User: The target is the YopX protein, or possibly one domain of it: MREILFRGKCRKSGRWIYGDLLKHGENDYSIYEEGKAYSIPVREETIGQYIGFKDYDGNRIFEGDIIKVSRKSKCGFGDIYGLVVAEWDSKQRAFVLLPSDDYFDDIRMIAVVNNKYNNPDLYKEVIA

The starting design is a 74-residue minibinder: MIKKAKVFIKQDPDGKIYIVIRIAYETKNKKIKYRYFKIYLSNLDFTVEDIKKMSEKQLLDLAEDAIRFYKRLR

Backbone model:
């Protein structure tokens, strides 16, 4: 079964909360952490889904993550490295790794290095 | 139309090595235009010596890579 997991920033603390997403009503969301008996209200604009891939350290990659990636260069000498952002594309109805248009199978997801909420300046540089 | 490529190896004020790939191409009006691609060596798993050995085709291929990843890691 495909793992379904969400994250969002705690409304009060701004800590990342990971778990099951609950919608209580209009603009009212919370997340249950694994092993906890209570949910935590989260900032709606920060909610993101686990995209189904992990980096080389086993960290789950979520919507909005900035990821160090590599692939074989087309020139034949070795690997080229770069940064991408995991995003939901509503037209394709799929997760994508912006700005790359490579297939996921061709990209090695080396490390989650940041996210667009914690470092919006880096995000803007990556997607520019 | 035929593309031509040339590489220049440069260093920024911080001492970091980068390359510039210049692509020359001819428009339908027979004018020559240039496109420039900058890649820091830290974004490549190969050496300056490898770059100096590159054929024109290999430089064109590396420039295509640069559209996606250049300037991200320094």
């Amino acid at each position: 079964m495909r793992e379904i997991l969400f994250r969002g920033k705690c409304r009060k603390s701004g800590r990342w909360i990971y778990g099951d997403l609950l919608k209580h009503g209009e603009n009212d969301y919370s997340i249950y952490e694994e092993g906890k008996a209570y949910s935590i209200p989260v900032r709606e604009e920060t909610i993101g889904q686990y995209i189904g891939f992990k980096d080389y350290d086993g960290n789950r990659i979520f919507e909005g993550d900035i990821i160090k990636v590599s692939r074989k260069s087309k020139c034949g000498f070795g690997d080229i490295y770069g940064l991408v952002v995991a995003e939901w594309d509503s037209k394709q109805r799929a997760f994508v790794l912006l700005p790359s248009d490579d297939y996921f199978d061709d990209i090695r997801m080396i490390a989650v290095v940041n996210n667009k909420y914690n470092n919006p300046d880096l995000y803007k540089e990556v997607i520019a | 139309m035929i593309k031509k490529a040339k590489v220049f190896i440069k260093q920024d004020p911080d001492g970091k090595i980068y390359i510039v790939i210049r692509i020359a191409y001819e428009t339908k009006n027979k004018k020559i235009k240039y496109r420039y691609f900058k890649i820091y060596l830290s974004n490549l798993d190969f050496t300056v010596e490898d770059i100096k050995k590159m054929s024109e085709k290999q430089l064109l291929d590396l420039a295509e890579d640069a559209i996606r990843f250049y300037k991200r890691l320094r």

Where does it sit on the target?

Model: It covers target residues Val69 to Leu83, two strands and the loop between them. The site combines hydrophobic Cys75, Phe77 and Ile80 with positive Arg71 and Lys74 and negative Asp79, plus nearby Asp101 and Asp102. Every structure here, and every rise, fall or tie, is computed rather than measured.

User: What happens with the binder mutations p.Asp65Asn and p.Arg68Lys?

Model: Both sit in the binder's second helix. Asp65 forms a salt bridge with target Arg71, hydrogen-bonds to the Lys74 backbone and rests against Ser73 and Ile80. Arg68 pairs with target Asp101 and Asp102, but lies near positive Arg71 and Lys74. The candidate ranks lower than the start, with no reliable placement on the target. Neutralizing Asp65 may cost its salt bridge, though either mutation could be responsible.

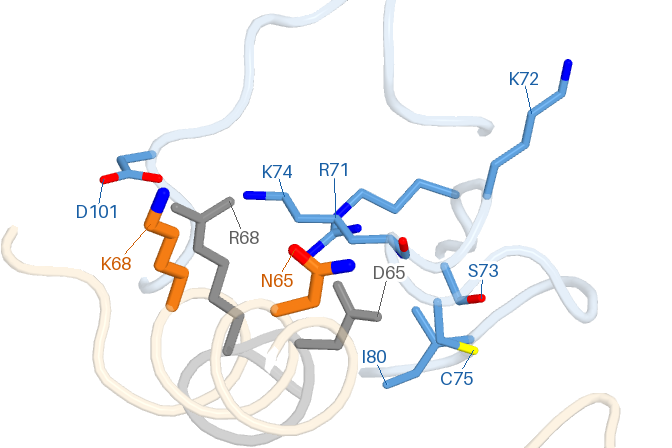
Mutations p.Asp65Asn and p.Arg68Lys are overlaid on the earlier pose near target Arg71, Lys74 and Asp101, with old side chains gray, new ones orange and target residues blue. In every panel, a dashed line is a polar contact in that particular model; only those that persist from model to model count as bonds in the text.

User: What about p.Asp45Tyr with p.Asp65Tyr?

Model: Binder Asp45, in a loop, makes a backbone hydrogen bond with target Asp79 despite their matching charges, while Asp65 pairs with target Arg71. This ranks lower, and its binding mode is uncertain. A bulky, neutral ring may fit poorly at 65, but its effect is not isolated.

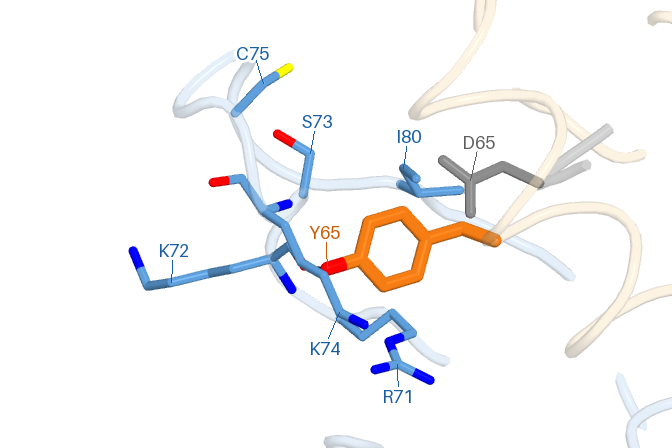
Mutation p.Asp65Tyr is shown with target Arg71, Ser73, Lys74 and Ile80.

User: And p.Leu44Ile, p.Asp65Glu and p.Arg72Glu?

Model: Binder loop residue Leu44 touches target Ile80, Asp65 bridges to target Arg71, and binder loop residue Arg72 has no consistent partner. The combination ranks lower, without a dependable pose. Glutamate keeps the charge at 65, so its extra length might matter, as might either accompanying mutation.

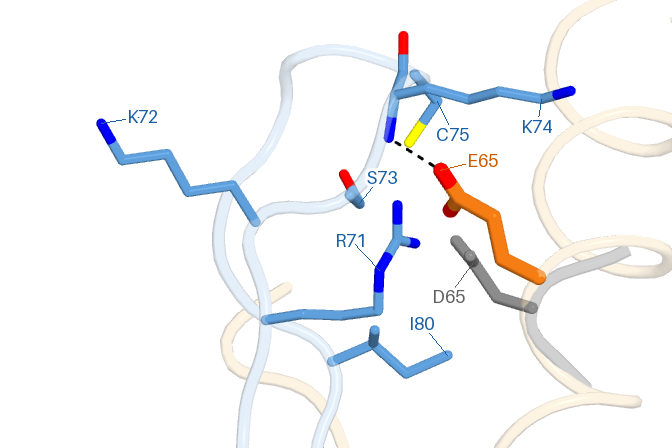
Mutation p.Asp65Glu appears beside target Arg71, Ser73 and Lys74.

User: How do p.Asp65Leu and p.Arg68Glu fare?

Model: They replace the binder's salt-bridge partners for target Arg71 and for target Asp101 and Asp102, respectively. The candidate ranks lower and cannot be placed with confidence. Leucine cannot pair with a charge, and glutamate could repel the target aspartates, so both are plausible causes.

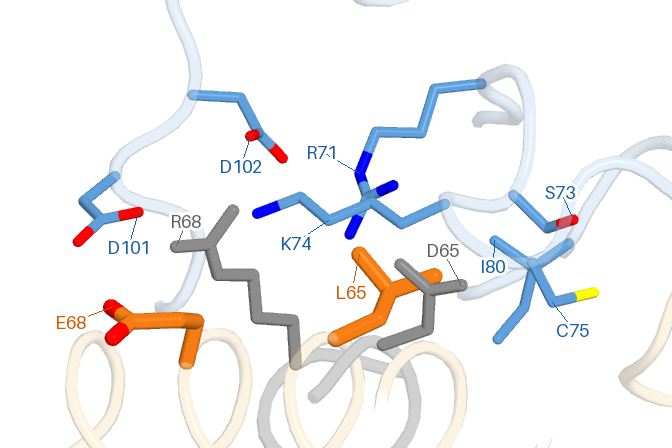
Mutations p.Asp65Leu and p.Arg68Glu are overlaid on the earlier pose near target Arg71, Asp101 and Asp102.

User: What do p.Phe46Ser and p.Gln58Trp do?

Model: Binder loop residue Phe46 lies against target Cys75, Phe77 and Gly78. Gln58, in the binder's second helix, touches target Cys75 and Phe77 and hydrogen-bonds to the Cys75 backbone. The pair ranks lower, leaving no trustworthy contacts to read. Serine may leave a hydrophobic gap, or tryptophan may crowd the same patch.

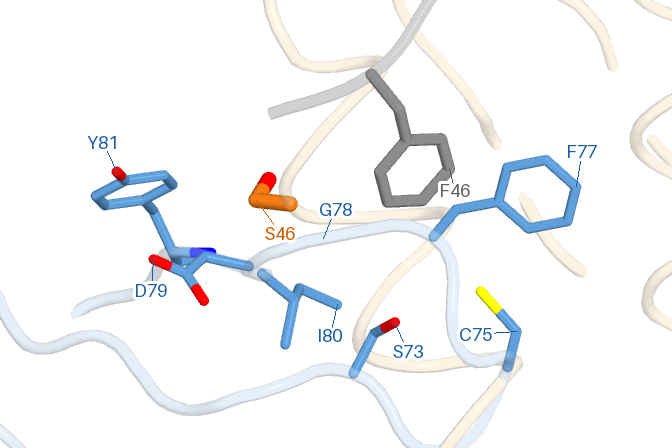
Mutation p.Phe46Ser is overlaid on the earlier pose near target Cys75, Phe77 and Gly78.

User: What about p.Asp50Ile alone?

Model: Asp50, in the binder's first helix, touches target Phe77. Isoleucine ranks lower, with an uncertain pose. A hydrophobic residue would seem to suit an aromatic neighbor, so that contact does not explain the result.

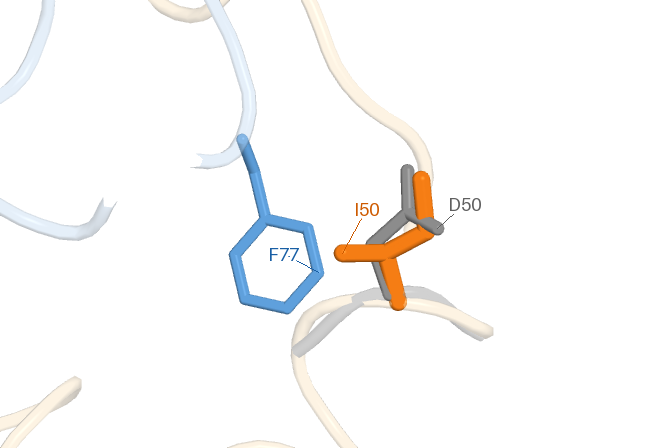
Mutation p.Asp50Ile is shown beside target Phe77.

User: And p.Phe46Lys?

Model: This replaces the binder ring that covers target Cys75, Phe77 and Gly78. It ranks lower, and no convincing pose emerges. A flexible, charged chain is probably a poor substitute against this largely nonpolar patch.

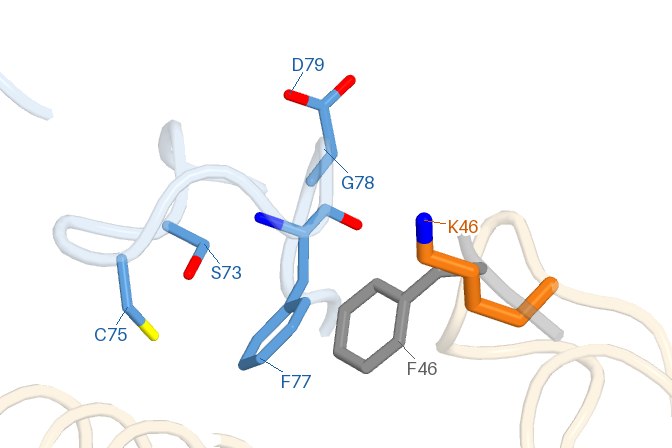
Mutation p.Phe46Lys appears with target Cys75, Phe77, Gly78 and Asp79.

User: How about p.Phe46Tyr?

Model: The ring facing target Cys75, Phe77 and Gly78 gains a hydroxyl. The candidate ranks lower and has no reliable placement. Together with serine and lysine, this suggests that the site prefers a ring with no polar tip, perhaps because space is tight.

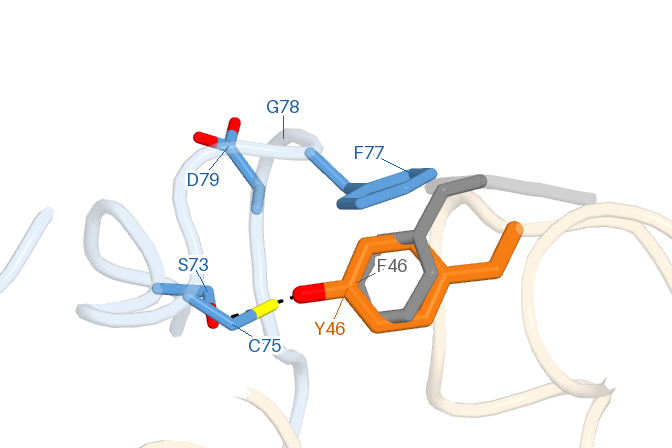
Mutation p.Phe46Tyr is shown near target Ser73, Cys75, Phe77 and Gly78.

User: What happens with p.Phe69Lys?

Model: Phe69, in the binder's second helix, nestles against target Val69, Arg71 and Ile80. Lysine ranks lower, with the pose unresolved. It probably sacrifices hydrophobic packing while bringing positive charge toward target Arg71. The start remains the current lead.

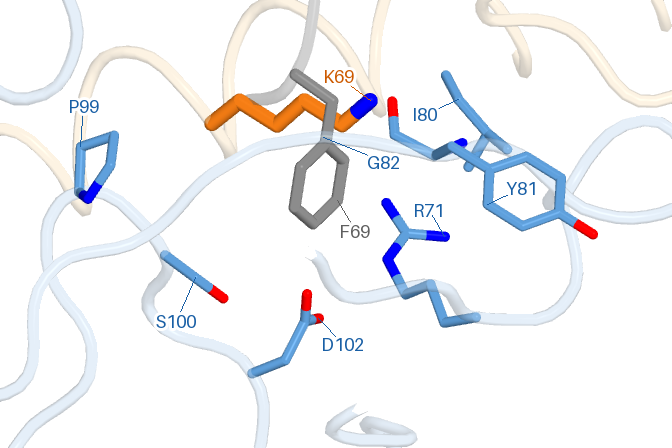
Mutation p.Phe69Lys is overlaid on the earlier pose near target Arg71, Ile80 and Gly82.

User: And p.Arg68Met?

Model: Binder Arg68 bridges to target Asp101 and Asp102 while sitting close to positive Arg71 and Lys74. This candidate ranks higher and becomes the current lead. Met68 makes a backbone hydrogen bond with target Asp101. Binder Asp65 gains a hydrogen bond to target Ser73, and binder Phe69 reaches target Ser70, although binder Gln58 stops packing against target Cys75. Relief of charge repulsion plausibly outweighs the lost salt bridges.

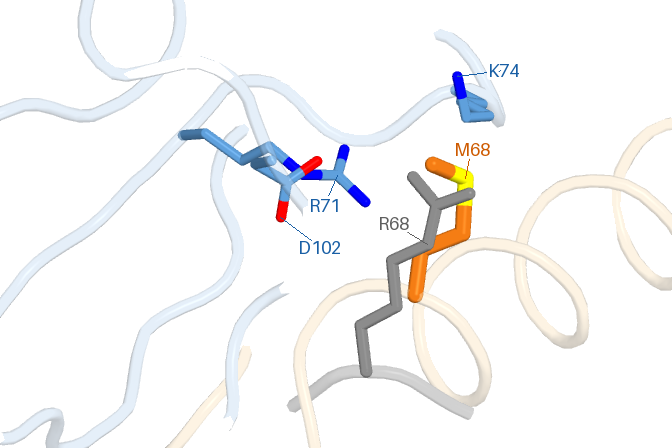
Mutation p.Arg68Met is shown near target Arg71, Lys74 and Asp102, with the old binder overlaid on the new pose.

User: What about p.Asp61Asn, p.Glu64Lys and p.Asp65Ala?

Model: Along the binder's second helix, Asp61 touches target Lys74 and Cys75, Glu64 grazes target Lys74, and Asp65 engages target Arg71, Ser73 and Lys74. The trio ranks lower than the current lead, without a credible pose. Removing three acids and adding a lysine probably suits this positive patch poorly, though no single mutation can be blamed.

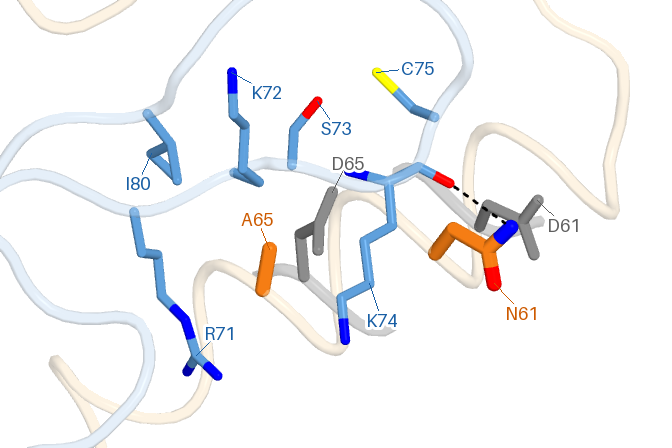
Mutations p.Asp65Ala and p.Asp61Asn appear near target Arg71, Lys74 and Cys75.

User: How does p.Lys71Pro fare?

Model: Binder Lys71, in the loop after the second helix, touches target Pro99. The candidate ranks about level, so the current lead stays. Pro71 meets target Ala128 instead, and binder Met68 trades its bond with target Asp101 for contact with Tyr103. Packing is lost between binder Leu62 and target Cys75, and between binder Asp65 and target Lys74. The gains and losses may cancel.

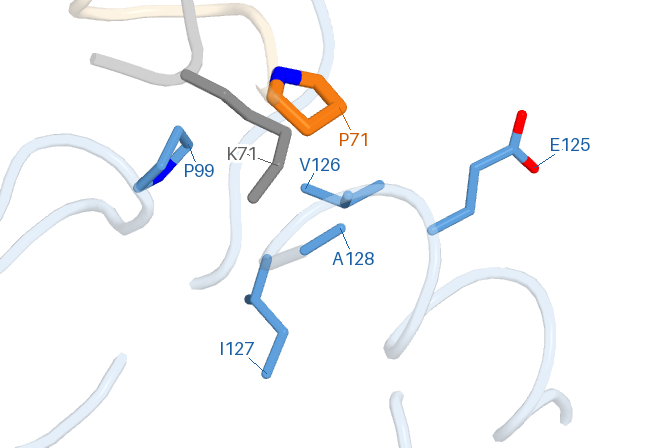
Mutation p.Lys71Pro is shown with target Pro99, Val126 and Ala128.

User: And p.Asp45Thr, p.Ile67Met and p.Lys71Pro together?

Model: Binder Asp45 sits against like-charged target Asp79, Ile67 in the second helix has no regular target partner, and Lys71 touches target Pro99. This ranks higher, and all three mutations enter the current lead. Thr45 keeps the backbone pairing with target Asp79 and adds a hydrogen bond to that residue's backbone. Met67 remains without steady contact, and Pro71 meets target Ala128.

Binder Met68 now touches target Arg71 and shifts its backbone bond from Asp101 to Ser100, while binder Leu62 and Asp65 lose the same packing as with proline alone. Since proline alone changes the ranking little, replacing repulsion with a hydrogen bond at 45 is an attractive explanation, but it is not isolated.

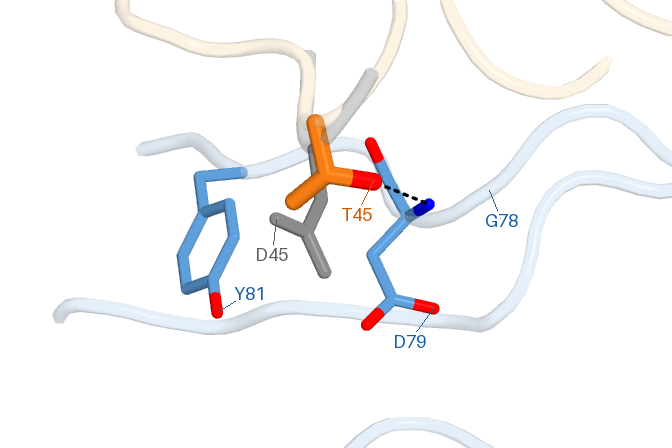
Mutation p.Asp45Thr appears beside target Gly78, Asp79 and Tyr81.

User: What do p.Tyr40Pro and p.Asp61Gly do?

Model: Tyr40, in the binder's third strand, makes no lasting target contact, while Asp61 leans on target Lys74 and Cys75. The pair ranks higher and is carried forward. Pro40 also lacks a partner, and Gly61 only brushes those two target residues. Binder Gln58 regains its packing against target Cys75, and binder Phe69 swaps target Ser70 for Val84. Removing the side chain at 61 might let the helix settle differently, though proline could also contribute.

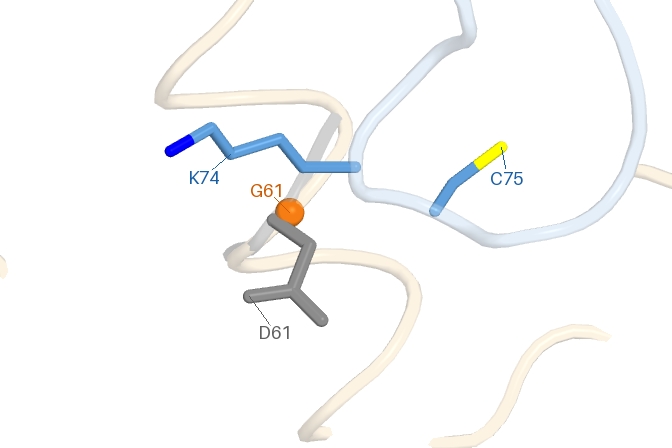
Mutation p.Asp61Gly is shown beside target Lys74 and Cys75.

User: What about p.Tyr25Glu?

Model: Tyr25, in the binder's second strand, has no stable contact with the target. The ranking is essentially unchanged, and the mutation is not kept. Glu25 finds no partner either, which may explain the tie, although binder Phe69 loses touch with target Val84.

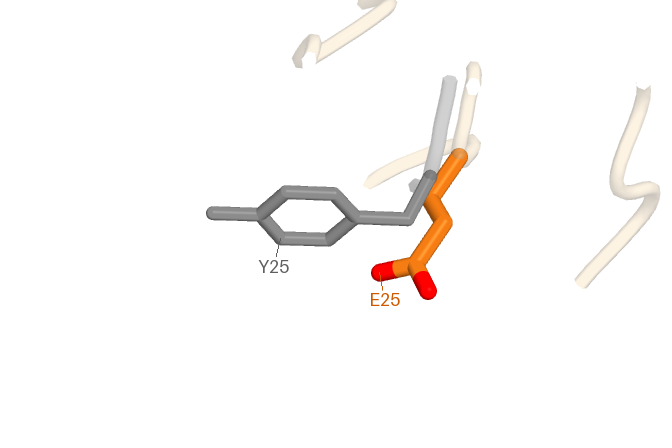
Mutation p.Tyr25Glu is shown with no target residue close enough to draw.

User: And p.Phe8Glu, p.Lys30Gly and p.Tyr34Asn?

Model: Phe8 lies in the binder's first strand, and Lys30 and Tyr34 in its third, none consistently touching the target. The candidate ranks higher and becomes the current lead. The new residues also stay out of the interface, yet binder Phe69 gains contact with target Ser70 and Gly82. An indirect effect through the fold is possible, but the contacts do not reveal the cause.

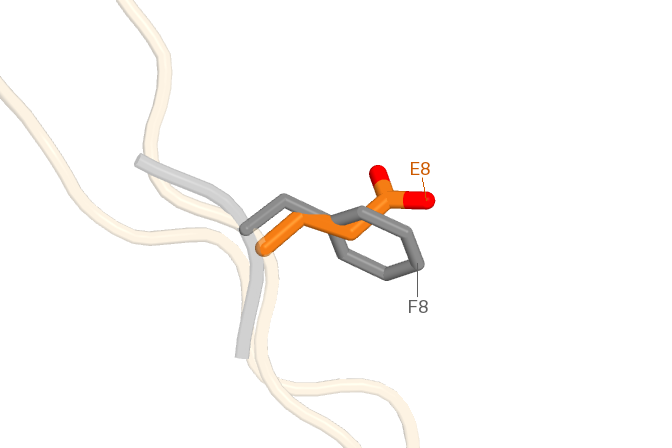
Mutation p.Phe8Glu is shown with no target residue near enough to include.

User: Which design is best overall?

Model: That last candidate, which ranks far higher than the start and has a confidently predicted interface. It carries p.Phe8Glu, p.Lys30Gly, p.Tyr34Asn, p.Tyr40Pro, p.Asp45Thr, p.Asp61Gly, p.Ile67Met, p.Arg68Met and p.Lys71Pro.

Its sequence is: MIKKAKVEIKQDPDGKIYIVIRIAYETKNGKIKNRYFKIPLSNLTFTVEDIKKMSEKQLLGLAEDAMMFYPRLR

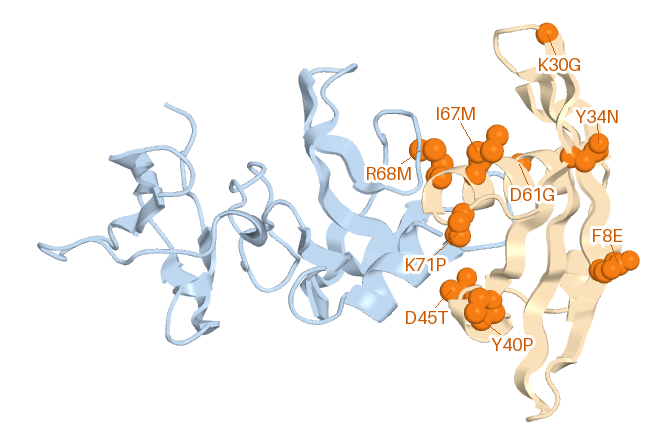
The whole final complex shows the target in pale blue and the binder in pale orange, with side chains that differ from the start as orange spheres.

User: What does this target want from a binder?

Model: The predictions favor two phenylalanine anchors. Binder Phe46 covers target Cys75 and Phe77, alongside binder Met54 and Gln58, while binder Phe69 sits among target Val69, Ile80, Gly82 and Ile107. Binder Leu44 and Tyr70 add packing against target Ile80, and binder Asn43 and Thr45 make backbone hydrogen bonds with target Tyr81 and Asp79.

They also favor acids facing the positive patch, with binder Asp65 paired to target Arg71 and binder Glu64 to target Lys74. Every candidate replacing Asp65 ranks lower, although each carries other mutations too. Where like charges meet, neutral side chains appear preferable: methionine at binder position 68 and, less certainly, threonine at 45.

The predictions disfavor polar or charged replacements for Phe46, even tyrosine, as well as lysine at 69, isoleucine at 50 and removing the second helix's interface acids together.